**Target:** phosphoglycolate phosphatase from Mucispirillum (the sequence may be a single domain of it)

Target sequence: MKKNKIAYTITIILIGVKYMRQIRAVIYDCDGVIVNSDNAIISYYSWLAEKSGVEIPDWSDEKFKRIVLSYTEDGIVDVISKGSHVIKDRIYKIIRTEQYKSGFEDIILEETLPAALDLLKEKGIFIAVDTNRGHSLSDLLTYFNIREYFSCLITSRDVENPKPSPEGVYKICSYYNIEPKNVLFLGDSMTDYMAAKQSGAFFLSYKNHLHSAPIINDHKDIIKYLY

Starting binder, a nanobody: QVQLQESGGGLVQPGGSLRLSCAASGSTSDIIPMGWYRQDPGKGRELVALINKRGNANYAGSVKGRFTISRDNAKNTVYLEMSSLKPEDTAVYYCNAVVRSESGSLSPFWGQGTQVTVSS

The predicted pose of the binder on its target:
Amino acid sequence: MKKNKIAYTITIILIGVKYMRQIRAVIYDCDGVIVNSDNAIISYYSWLAEKSGVEIPDWSDEKFKRIVLSYTEDGIVDVISKGSHVIKDRIYKIIRTEQYKSGFEDIILEETLPAALDLLKEKGIFIAVDTNRGHSLSDLLTYFNIREYFSCLITSRDVENPKPSPEGVYKICSYYNIEPKNVLFLGDSMTDYMAAKQSGAFFLSYKNHLHSAPIINDHKDIIKYLY
Amino acid sequence: QVQLQESGGGLVQPGGSLRLSCAASGSTSDIIPMGWYRQDPGKGRELVALINKRGNANYAGSVKGRFTISRDNAKNTVYLEMSSLKPEDTAVYYCNAVVRSESGSLSPFWGQGTQVTVSS
């Protein structure tokens, strides 16, 4: 009896040690995790639709909004253009040649994130982004004074297959010379969940219920999941 | 190219108030956000408040409702009105500004810091 309790205790300690050495990198989604950017994205694509001479989408439709805001730039352009390649070409010309001047004024930094980034840095954990954003990620991170925490940034322009594809996770793993089993993916959407699941990375949800995934509402609570 | 000078720190009792100021000088033609961060000894800097050129502010949850950030764009000066101060507000407070260059690049600048101490 007492010998069995000692062996059981040693097993629990060994399991705990194994879990602590597993997480070498954290991958953050940007929109909905690092920042709340819903209003800024809506403003941008409303401007883009207007510049292109097409009807501005009905963003008051919450179901439509939730689905479309999860898309890449290319996916949103497909919705705005309603499948017209003539309109699509016009939109992409504007994207290449015009600058949207609103800046980041409609974007809100998640308030507990910087403290969590400090904790990860102190623990020697790599910090990366895997986002379906096409542009502006580095400037956004500089605007909020958090750019220097992230050593690897993957945008939709850095992959052939954006999330829910695991390609971004694999590129980050290659950059750090680590395996997906050593990665914790913090996301807020099904596209994040699927990218993590398909790659073999651990998934943690920020604020949203996604299947049976564990959830945090405060970024500092990520520390509980590094082992 | 941008220098930030903080003032207004000091020692105050719990429940008291302080007002921090930070003036930017130098190449200040396009300062986009300004803000305040604070740092406990041995820890990283945490966001307290940011304010953009239009006056829209972001606050840390721990200070929301007690602190107010404001900005004078003509003077390139940011203010932090701190009320209902608690011992956990004790920190070095750093002013921050992010400046856009003529090429469009963003660069952050930091002040030297001002000590705020809340104790009875």
């Amino acid at each position: 009896m007492k010998k069995n309790k000692i062996a059981y205790t040693i097993t629990i300690i060994l399991i705990g040690v194994k879990y602590m050495r597993q997480i070498r990198a954290v991958i953050y989604d940007c929109d909905g995790v690092i920042v709340n950017s819903d209003n800024a994205i809506i403003s941008y694509y409303s401007w883009l639709a207007e510049k292109s001479g097409v009807e501005i989408p009905d963003w008051s439709d919450e179901k439509f909004k939730r689905i479309v805001l999860s898309y890449t730039e290319d996916g949103i352009v497909d919705v705005i253009s309603k499948g017209s390649h003539v309109i699509k070409d016009r939109i992409y010309k504007i994207i290449r040649t015009e600058q949207y001047k609103s800046g980041f004024e409609d974007i809100i930094l998640e308030e507990t994130l910087p403290a969590a980034l400090d904790l990860l840095k102190e623990k020697g954990i790599f910090i990366a982004v895997d986002t379906n954003r096409g542009h502006s990620l580095s400037d956004l991170l500089t605007y909020f004074n958090i750019r220097e925490y992230f050593s690897c940034l993957i945008t939709s322009r850095d992959v052939e297959n954006p999330k829910p594809s695991p390609e971004g996770v694999y590129k980050i793993c290659s950059y750090y010379n680590i395996e997906p089993k050593n990665v914790l993916f913090l996301g807020d959407s099904m596209t994040d969940y699927m990218a993590a699941k398909q790659s073999g990375a651990f998934f943690l949800s920020y604020k949203n219920h996604l299947h049976s995934a564990p959830i945090i509402n405060d970024h500092k609570d990520i520390i509980k999941y590094l082992y | 190219q941008v220098q930030l000078q903080e003032s207004g720190g000091g020692l105050v009792q719990p429940g008291g108030s302080l007002r921090l100021s930070c003036a930017a000088s130098g190449s200040t033609s396009d300062i986009i956000p300004m803000g305040w961060y604070r740092q406990d000894p041995g820890k990283g800097r945490e966001l307290v408040a940011l304010i953009n050129k239009r006056g829209n502010a972001n606050y840390a949850g721990s200070v929301k409702g007690r602190f107010t950030i404001s900005r004078d764009n003509a003077k390139n000066t940011v203010y932090l009105e701190m009320s209902s101060l608690k011992p956990e507000d004790t920190a070095v407070y750093y002013c921050n500004a992010v400046v856009r260059s003529e090429s469009g690049s963003l660069s952050p600048f930091w002040g030297q810091g001002t000590q705020v101490t809340v104790s009875s």

Everything below about structure or binding comes from computation: complexes were modelled and their interfaces scored, and nothing was measured in the laboratory. Both chains are numbered sequentially from the first residue shown.

## P33I/N58Q/V99I

The parent here is the starting design. Its Pro33, in CDR1, rests on target Tyr143. Asn58, in CDR2, only grazes target Ile108, Leu109 and Phe144, and Val99, in CDR3, has no lasting contact with the target. The candidate puts Ile at 33, Gln at 58 and Ile at 99.

It outperforms the parent in silico by a wide margin and becomes the new parent. Ile33 keeps the contact with Tyr143, while Gln58 now lies against Ile108 and Leu109, and its side chain hydrogen-bonds to the backbone of Leu109. Ile99 still touches nothing lastingly. Elsewhere, the backbone of binder Arg45 gains a hydrogen bond to target Asp118, and Val98 gains contact with Thr142. The longer amide at 58 probably helps by reaching what Asn could not, but the three substitutions were not separated.

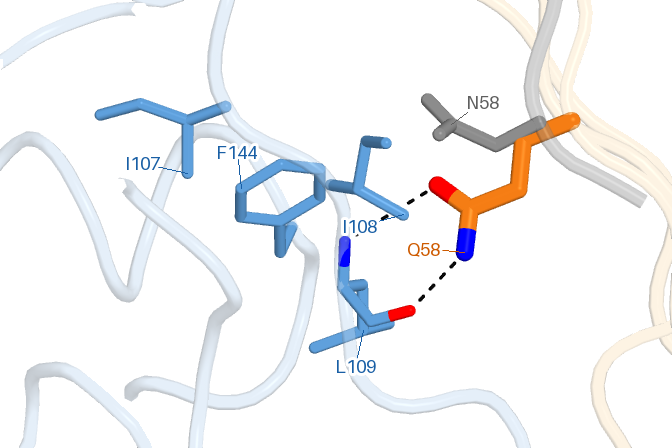
N58Q beside target Ile107, Ile108, Leu109 and Phe144, with the old side chain in gray, the new one in orange and the target's residues in blue. These views use one predicted model apiece and draw its polar contacts as dashes; the text goes by what most predictions agree on, which may be fewer bonds.

## Y59P/L106R/P108G

In the parent, CDR2 Tyr59 lightly brushes target Glu111. CDR3 Leu106 sits against Asp139 and Thr142, and Pro108, also in CDR3, skims Thr142 and Asn145. The candidate changes these to Pro, Arg and Gly.

The calculation strongly disfavors it, and the parent stays. The model finds no dependable placement for the binder, so there are no new contacts to read. Swapping the greasy Leu106 for a charged Arg may contribute, though any of the three could be at fault.

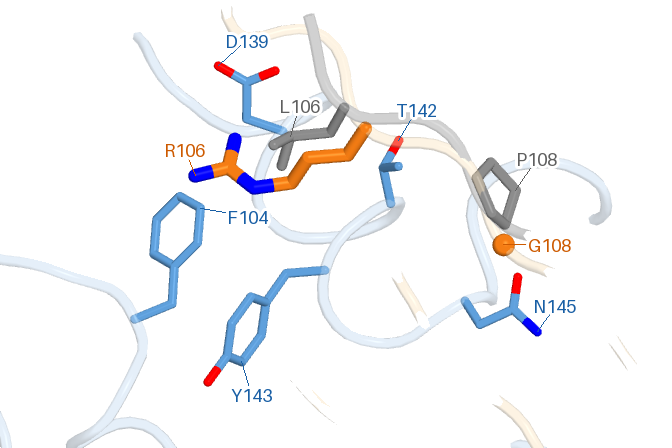
L106R and P108G beside target Phe104, Asp139, Thr142, Tyr143 and Asn145.

## I33T/R54S/N56H

Ile33 covers target Tyr143. Arg54, in CDR2, lies along Glu105 and forms a salt bridge with Asp106, while neighboring Asn56 has only a light contact with Glu105. The candidate carries Thr, Ser and His at these positions.

It scores below the parent, which is retained. Thr33 still meets Tyr143 and His56 now rests on Glu105, but Ser54 has no lasting partner. Binder Tyr37 gains contact with target Asn145, and Val98 loses Tyr143. Loss of the positive charge facing two acidic residues is a likely cause, though the other changes may share it.

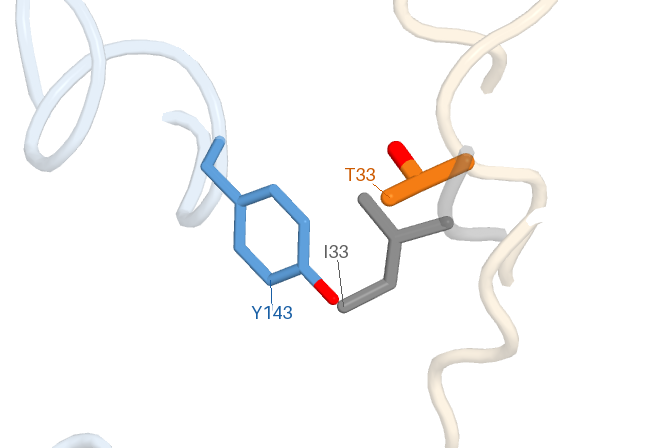
I33T beside target Tyr143.

## I32Y/L50I/Y59L

CDR1 Ile32 rests on target Tyr143, CDR2 Leu50 covers Phe144, and Tyr59 brushes Glu111. The candidate has Tyr, Ile and Leu in their place.

The predicted effect is negative, and the parent is kept. Yet the contacts hardly move: Tyr32 still meets Tyr143, Ile50 still covers Phe144, Leu59 still grazes Glu111, and Tyr37 even gains contact with Asn145. The listed contacts therefore do not explain the drop, and it cannot be assigned to one substitution.

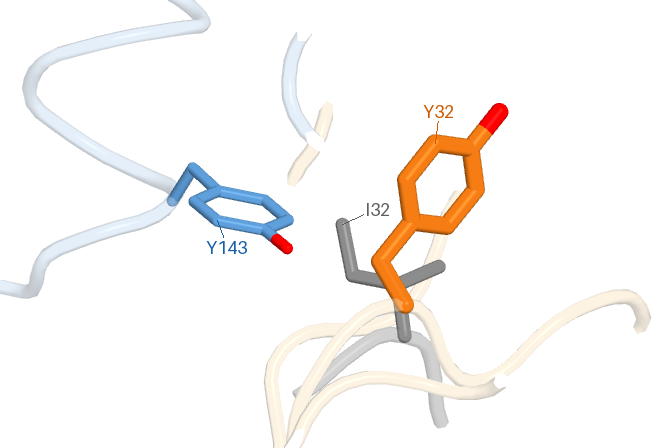
I32Y beside target Tyr143.

## N56R/L106T

Asn56 has its slight contact with target Glu105, and Leu106 lies against Asp139 and Thr142. The candidate places Arg at 56 and Thr at 106.

Computed binding goes down sharply, and the parent stands. No reliable arrangement of the complex emerges. Thr is smaller and more polar than Leu, so a weakened hydrophobic contact at 106 is a reasonable suspicion; the part played by Arg56 is unknown.

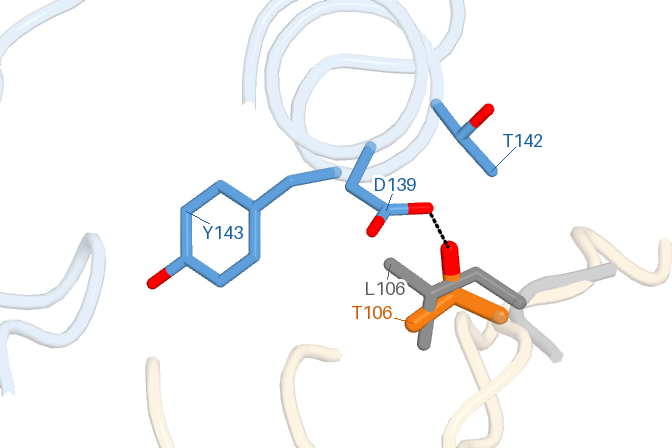
L106T beside target Asp139, Thr142 and Tyr143.

## Q58F/N96Q

Gln58 lies against target Ile108 and Leu109 and hydrogen-bonds to the backbone of Leu109. Asn96, in CDR3, hydrogen-bonds to Asn145. The candidate substitutes Phe and Gln.

It underperforms the parent in silico and is not carried forward. The binder is now modelled at a different place on the target: Phe58 sits among Tyr170, Cys173, Ser174 and Pro180, and Gln96 is lightly in touch with Lys171. Phe cannot replace the side-chain hydrogen bonding of Gln, which may help explain the move, but the result says little about how Phe58 would behave at the original site.

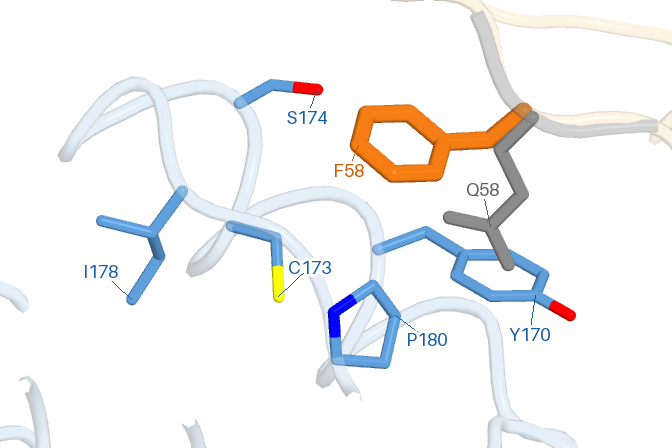
Q58F beside target Tyr170, Cys173, Ser174, Ile178 and Pro180, with the old binder laid onto the new pose.

## R54F/N96S/P108Y

Arg54 contacts target Glu105 and pairs with Asp106, Asn96 hydrogen-bonds to Asn145, and Pro108 skims Thr142 and Asn145. The candidate carries Phe, Ser and Tyr.

It scores far below the parent, which remains in place. The modelled complex is too uncertain to give contacts. Phe54 has no charge to offer the acidic pair, a plausible weakness, but the three changes cannot be told apart.

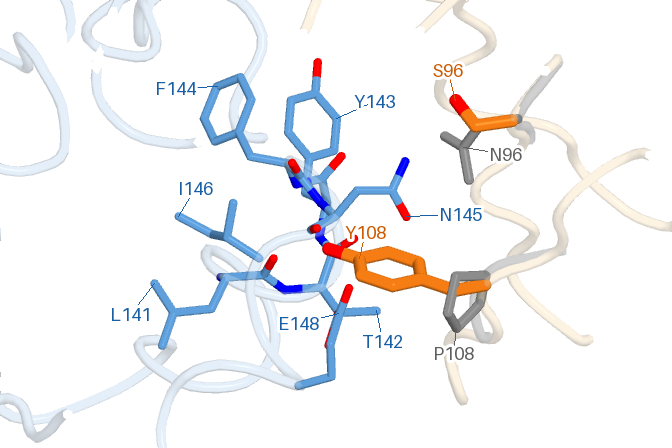
P108Y and N96S beside target Leu141, Thr142, Tyr143, Phe144, Asn145, Ile146 and Glu148, with the variant laid onto the earlier design's pose.

## I33P/Q58S/S107E

Ile33 rests on target Tyr143, Gln58 holds Ile108 and Leu109, and CDR3 Ser107 has a passing contact with Thr142. The candidate restores Pro at 33 and introduces Ser at 58 and Glu at 107.

The predicted effect is strongly negative, so the parent continues. Pro33 still meets Tyr143, and Glu107 still only grazes Thr142, but Ser58 has no lasting contact. Also gone are the hydrogen bond from the Arg45 backbone to Asp118 and the contacts of Val98 with Thr142 and Tyr143; Tyr37 gains Asn145. Ser is probably too short to do the work of Gln58, though the wider losses may have other sources.

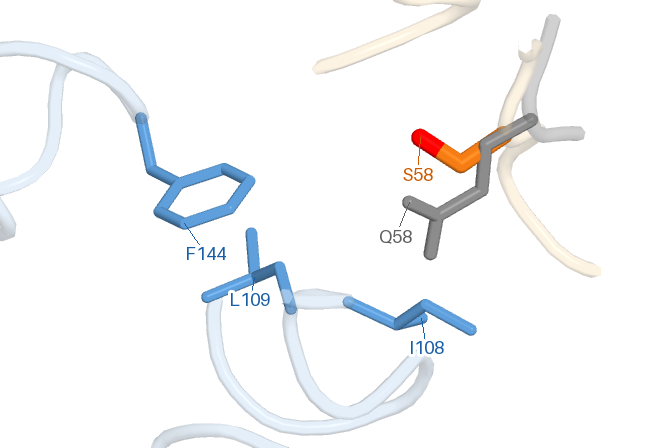
Q58S beside target Ile108, Leu109 and Phe144.

## R54N/P108Y

Arg54 again faces target Glu105 and Asp106, and Pro108 touches Thr142 and Asn145 only lightly. The candidate has Asn at 54 and Tyr at 108.

The calculation disfavors it heavily, and the parent is unchanged. No trustworthy pose results. Asn is polar but uncharged, so it cannot form the salt bridge; the bulkier Tyr108 may matter as well.

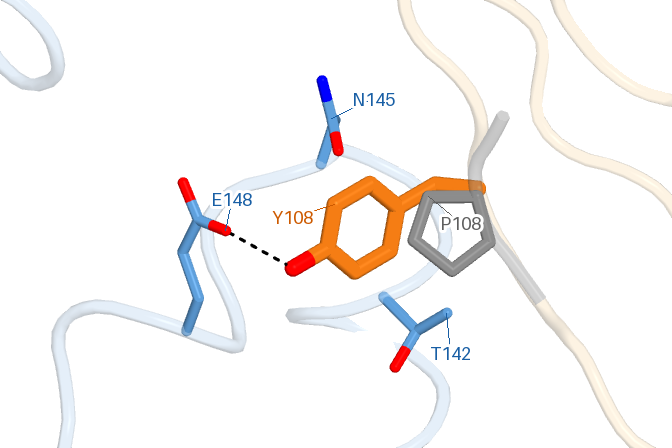
P108Y beside target Thr142, Asn145 and Glu148.

## L50N/P108L

Leu50 covers the ring of target Phe144, while Pro108 lies at the edge of Thr142 and Asn145. The candidate substitutes Asn and Leu.

Computed binding falls a long way, and the parent is retained. The prediction does not settle on a position for the binder. A polar Asn is a poor match for an aromatic ring, which may account for part of the loss, with Leu108 an unresolved second factor.

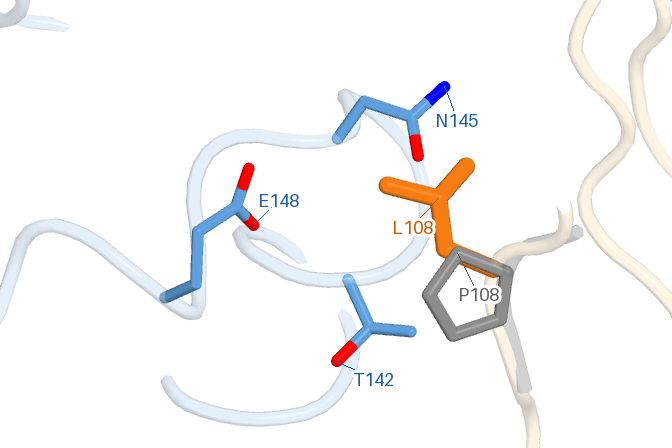
P108L beside target Thr142, Asn145 and Glu148, with the variant laid onto the earlier design's pose.

## I32S/R54Y/N96Q

Ile32 rests on target Tyr143, Arg54 pairs with Asp106 and lies along Glu105, and Asn96 hydrogen-bonds to Asn145. The candidate changes them to Ser, Tyr and Gln.

It underperforms the parent by a large margin and is dropped. The binder's modelled position is not dependable. Here too the positive charge at 54 is gone, a likely handicap, but Ser32 also gives up hydrophobic surface, and the two effects are not isolated.

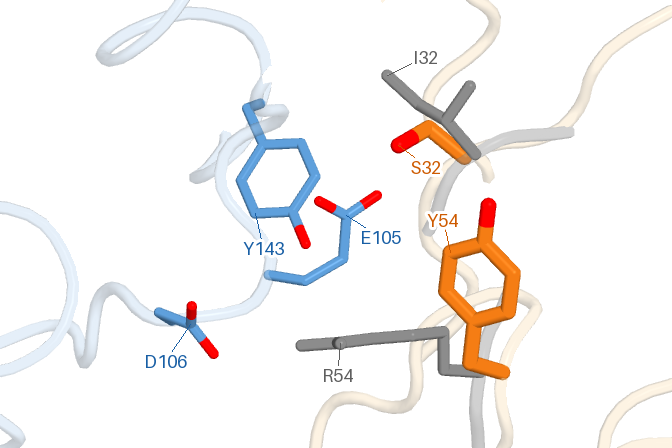
R54Y and I32S beside target Glu105, Asp106 and Tyr143, with the variant laid onto the earlier design's pose.

## N96Y/V98N

Asn96 hydrogen-bonds to target Asn145, and Val98, also in CDR3, lies against Thr142 and Tyr143. The candidate carries Tyr and Asn.

It scores far below the parent, which stays. No convincing complex is modelled. Asn98 is more polar than the Val that met Tyr143, and Tyr96 is much larger than Asn; either could be responsible.

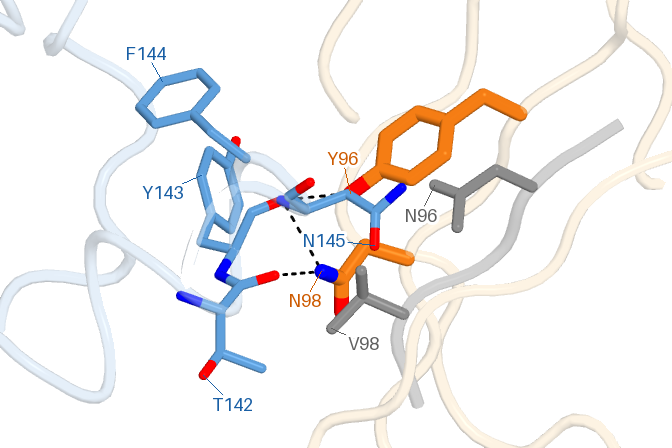
V98N and N96Y beside target Thr142, Tyr143, Phe144 and Asn145.

## I32L/S101F

Ile32 rests on target Tyr143, and CDR3 Ser101 has no lasting contact with the target. The candidate places Leu at 32 and Phe at 101.

It is favored by the calculation and becomes the new parent. Leu32 keeps Tyr143, Phe101 still makes no lasting contact, and Leu106 now reaches Tyr143 as well as Asp139 and Thr142. Extra hydrophobic cover on that aromatic ring may explain the gain, but the contacts do not show which substitution brings it about.

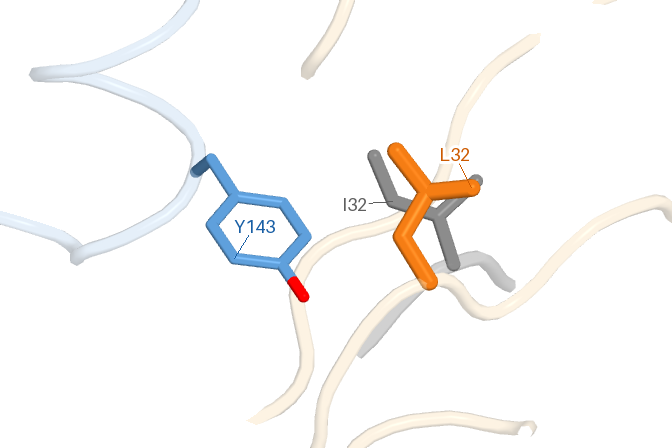
I32L beside target Tyr143.

## V98A/P108F

Val98 lies against target Thr142 and Tyr143, and Pro108 skims Thr142 and Asn145. The candidate has Ala and Phe.

The predicted effect is negative, and the parent holds. Ala98 keeps Tyr143 but loses Thr142. Phe108 makes fuller contact with Thr142, Asn145 and Glu148, and the Tyr37 side chain hydrogen-bonds to the backbone of Phe144. The smaller Ala98 may cost something, but the contacts gained elsewhere leave the result only partly explained.

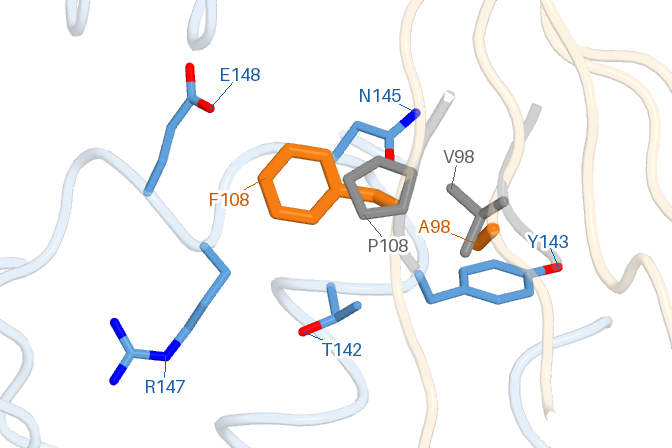
P108F and V98A beside target Thr142, Tyr143, Asn145, Arg147 and Glu148.

## L32K/N96Y/L106V

Leu32 rests on target Tyr143, Asn96 is now only in slight contact with Asn145, and Leu106 spans Asp139, Thr142 and Tyr143. The candidate changes them to Lys, Tyr and Val.

Computed binding drops steeply, and the parent is kept. The model offers no secure placement. Lys32 puts a charge where a hydrophobic side chain met the ring, a probable drawback, though Tyr96 and the shorter Val106 are equally open to blame.

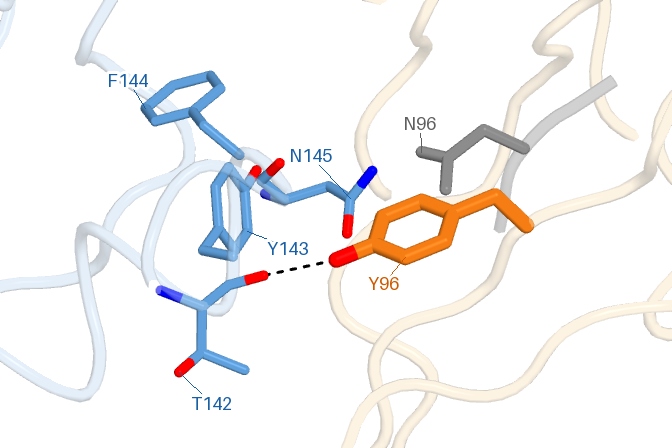
N96Y beside target Thr142, Tyr143, Phe144 and Asn145.

## R54H/Q58M

Arg54 keeps its salt bridge with target Asp106 and its contact with Glu105, and Gln58 holds Ile108 and Leu109, with a hydrogen bond to the Leu109 backbone. The candidate substitutes His and Met.

It is strongly disfavored, and the parent remains. Once more the pose is too uncertain to read. Met cannot supply the hydrogen bond that Gln makes, and this may matter, but His54 changed at the same time.

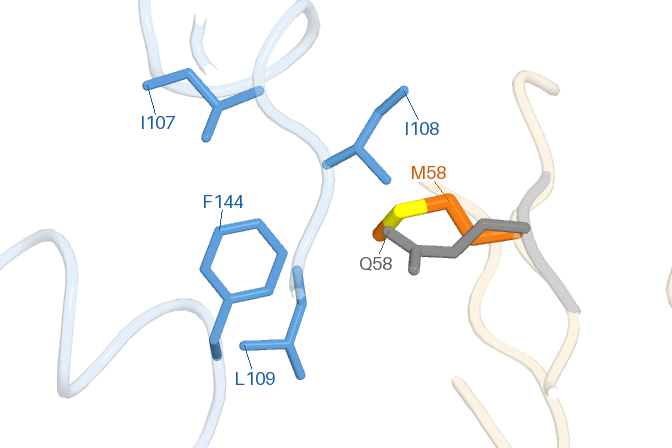
Q58M beside target Ile107, Ile108, Leu109 and Phe144, with the variant laid onto the earlier design's pose.

## The final design and what this target wants

The best design overall is the parent left standing, which carries P33I/N58Q/V99I and I32L/S101F and is predicted to be far better than the start.

Final binder: QVQLQESGGGLVQPGGSLRLSCAASGSTSDILIMGWYRQDPGKGRELVALINKRGNAQYAGSVKGRFTISRDNAKNTVYLEMSSLKPEDTAVYYCNAVIRFESGSLSPFWGQGTQVTVSS

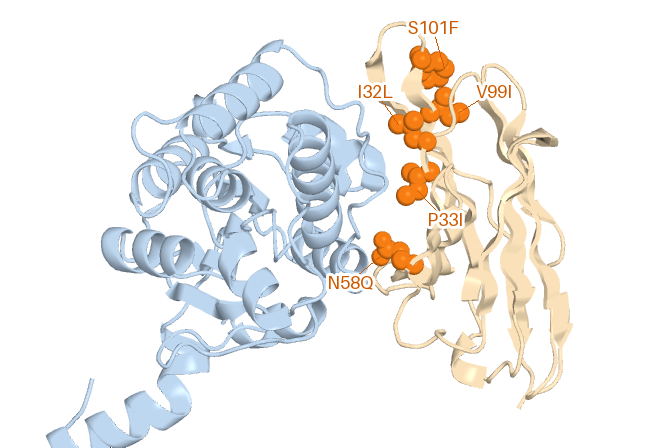
The whole final complex, with the target in pale blue, the binder in pale orange and the side chains that differ from the start as orange spheres.

The predictions favor a hydrophobic surface around target Tyr143 and Phe144. Binder positions 32, 33, 98 and 106 meet Tyr143, and 33 and 50 meet Phe144. Leu at 32, Ile at 33, Val at 98 and Leu at 50 and 106 make up the best set found. Polar or charged replacements at these positions all sit in candidates that score lower, but so do some hydrophobic ones, such as Ile50 and Val106, so greasiness alone is not enough.

Beside that patch, the acidic pair Glu105 and Asp106 suits a positive charge at 54. Every replacement of Arg54 tried, whether Ser, Phe, Asn, Tyr or His, accompanies a loss, always alongside other changes. Position 58 favors a side chain long enough to reach Ile108 and Leu109 and able to hydrogen-bond to the Leu109 backbone. Gln does both in the model, while Phe, Ser and Met all appear in weaker candidates.

Near Asn145, the predictions favor leaving Asn96 and Pro108 alone. Gln, Ser and Tyr at 96, and Gly, Tyr, Leu and Phe at 108, occur only in candidates that fall short, even though Phe108 gains contacts. No substitution was tested alone, so these are preferences to build on, and single changes at 54, 58 and 108 would sharpen them most.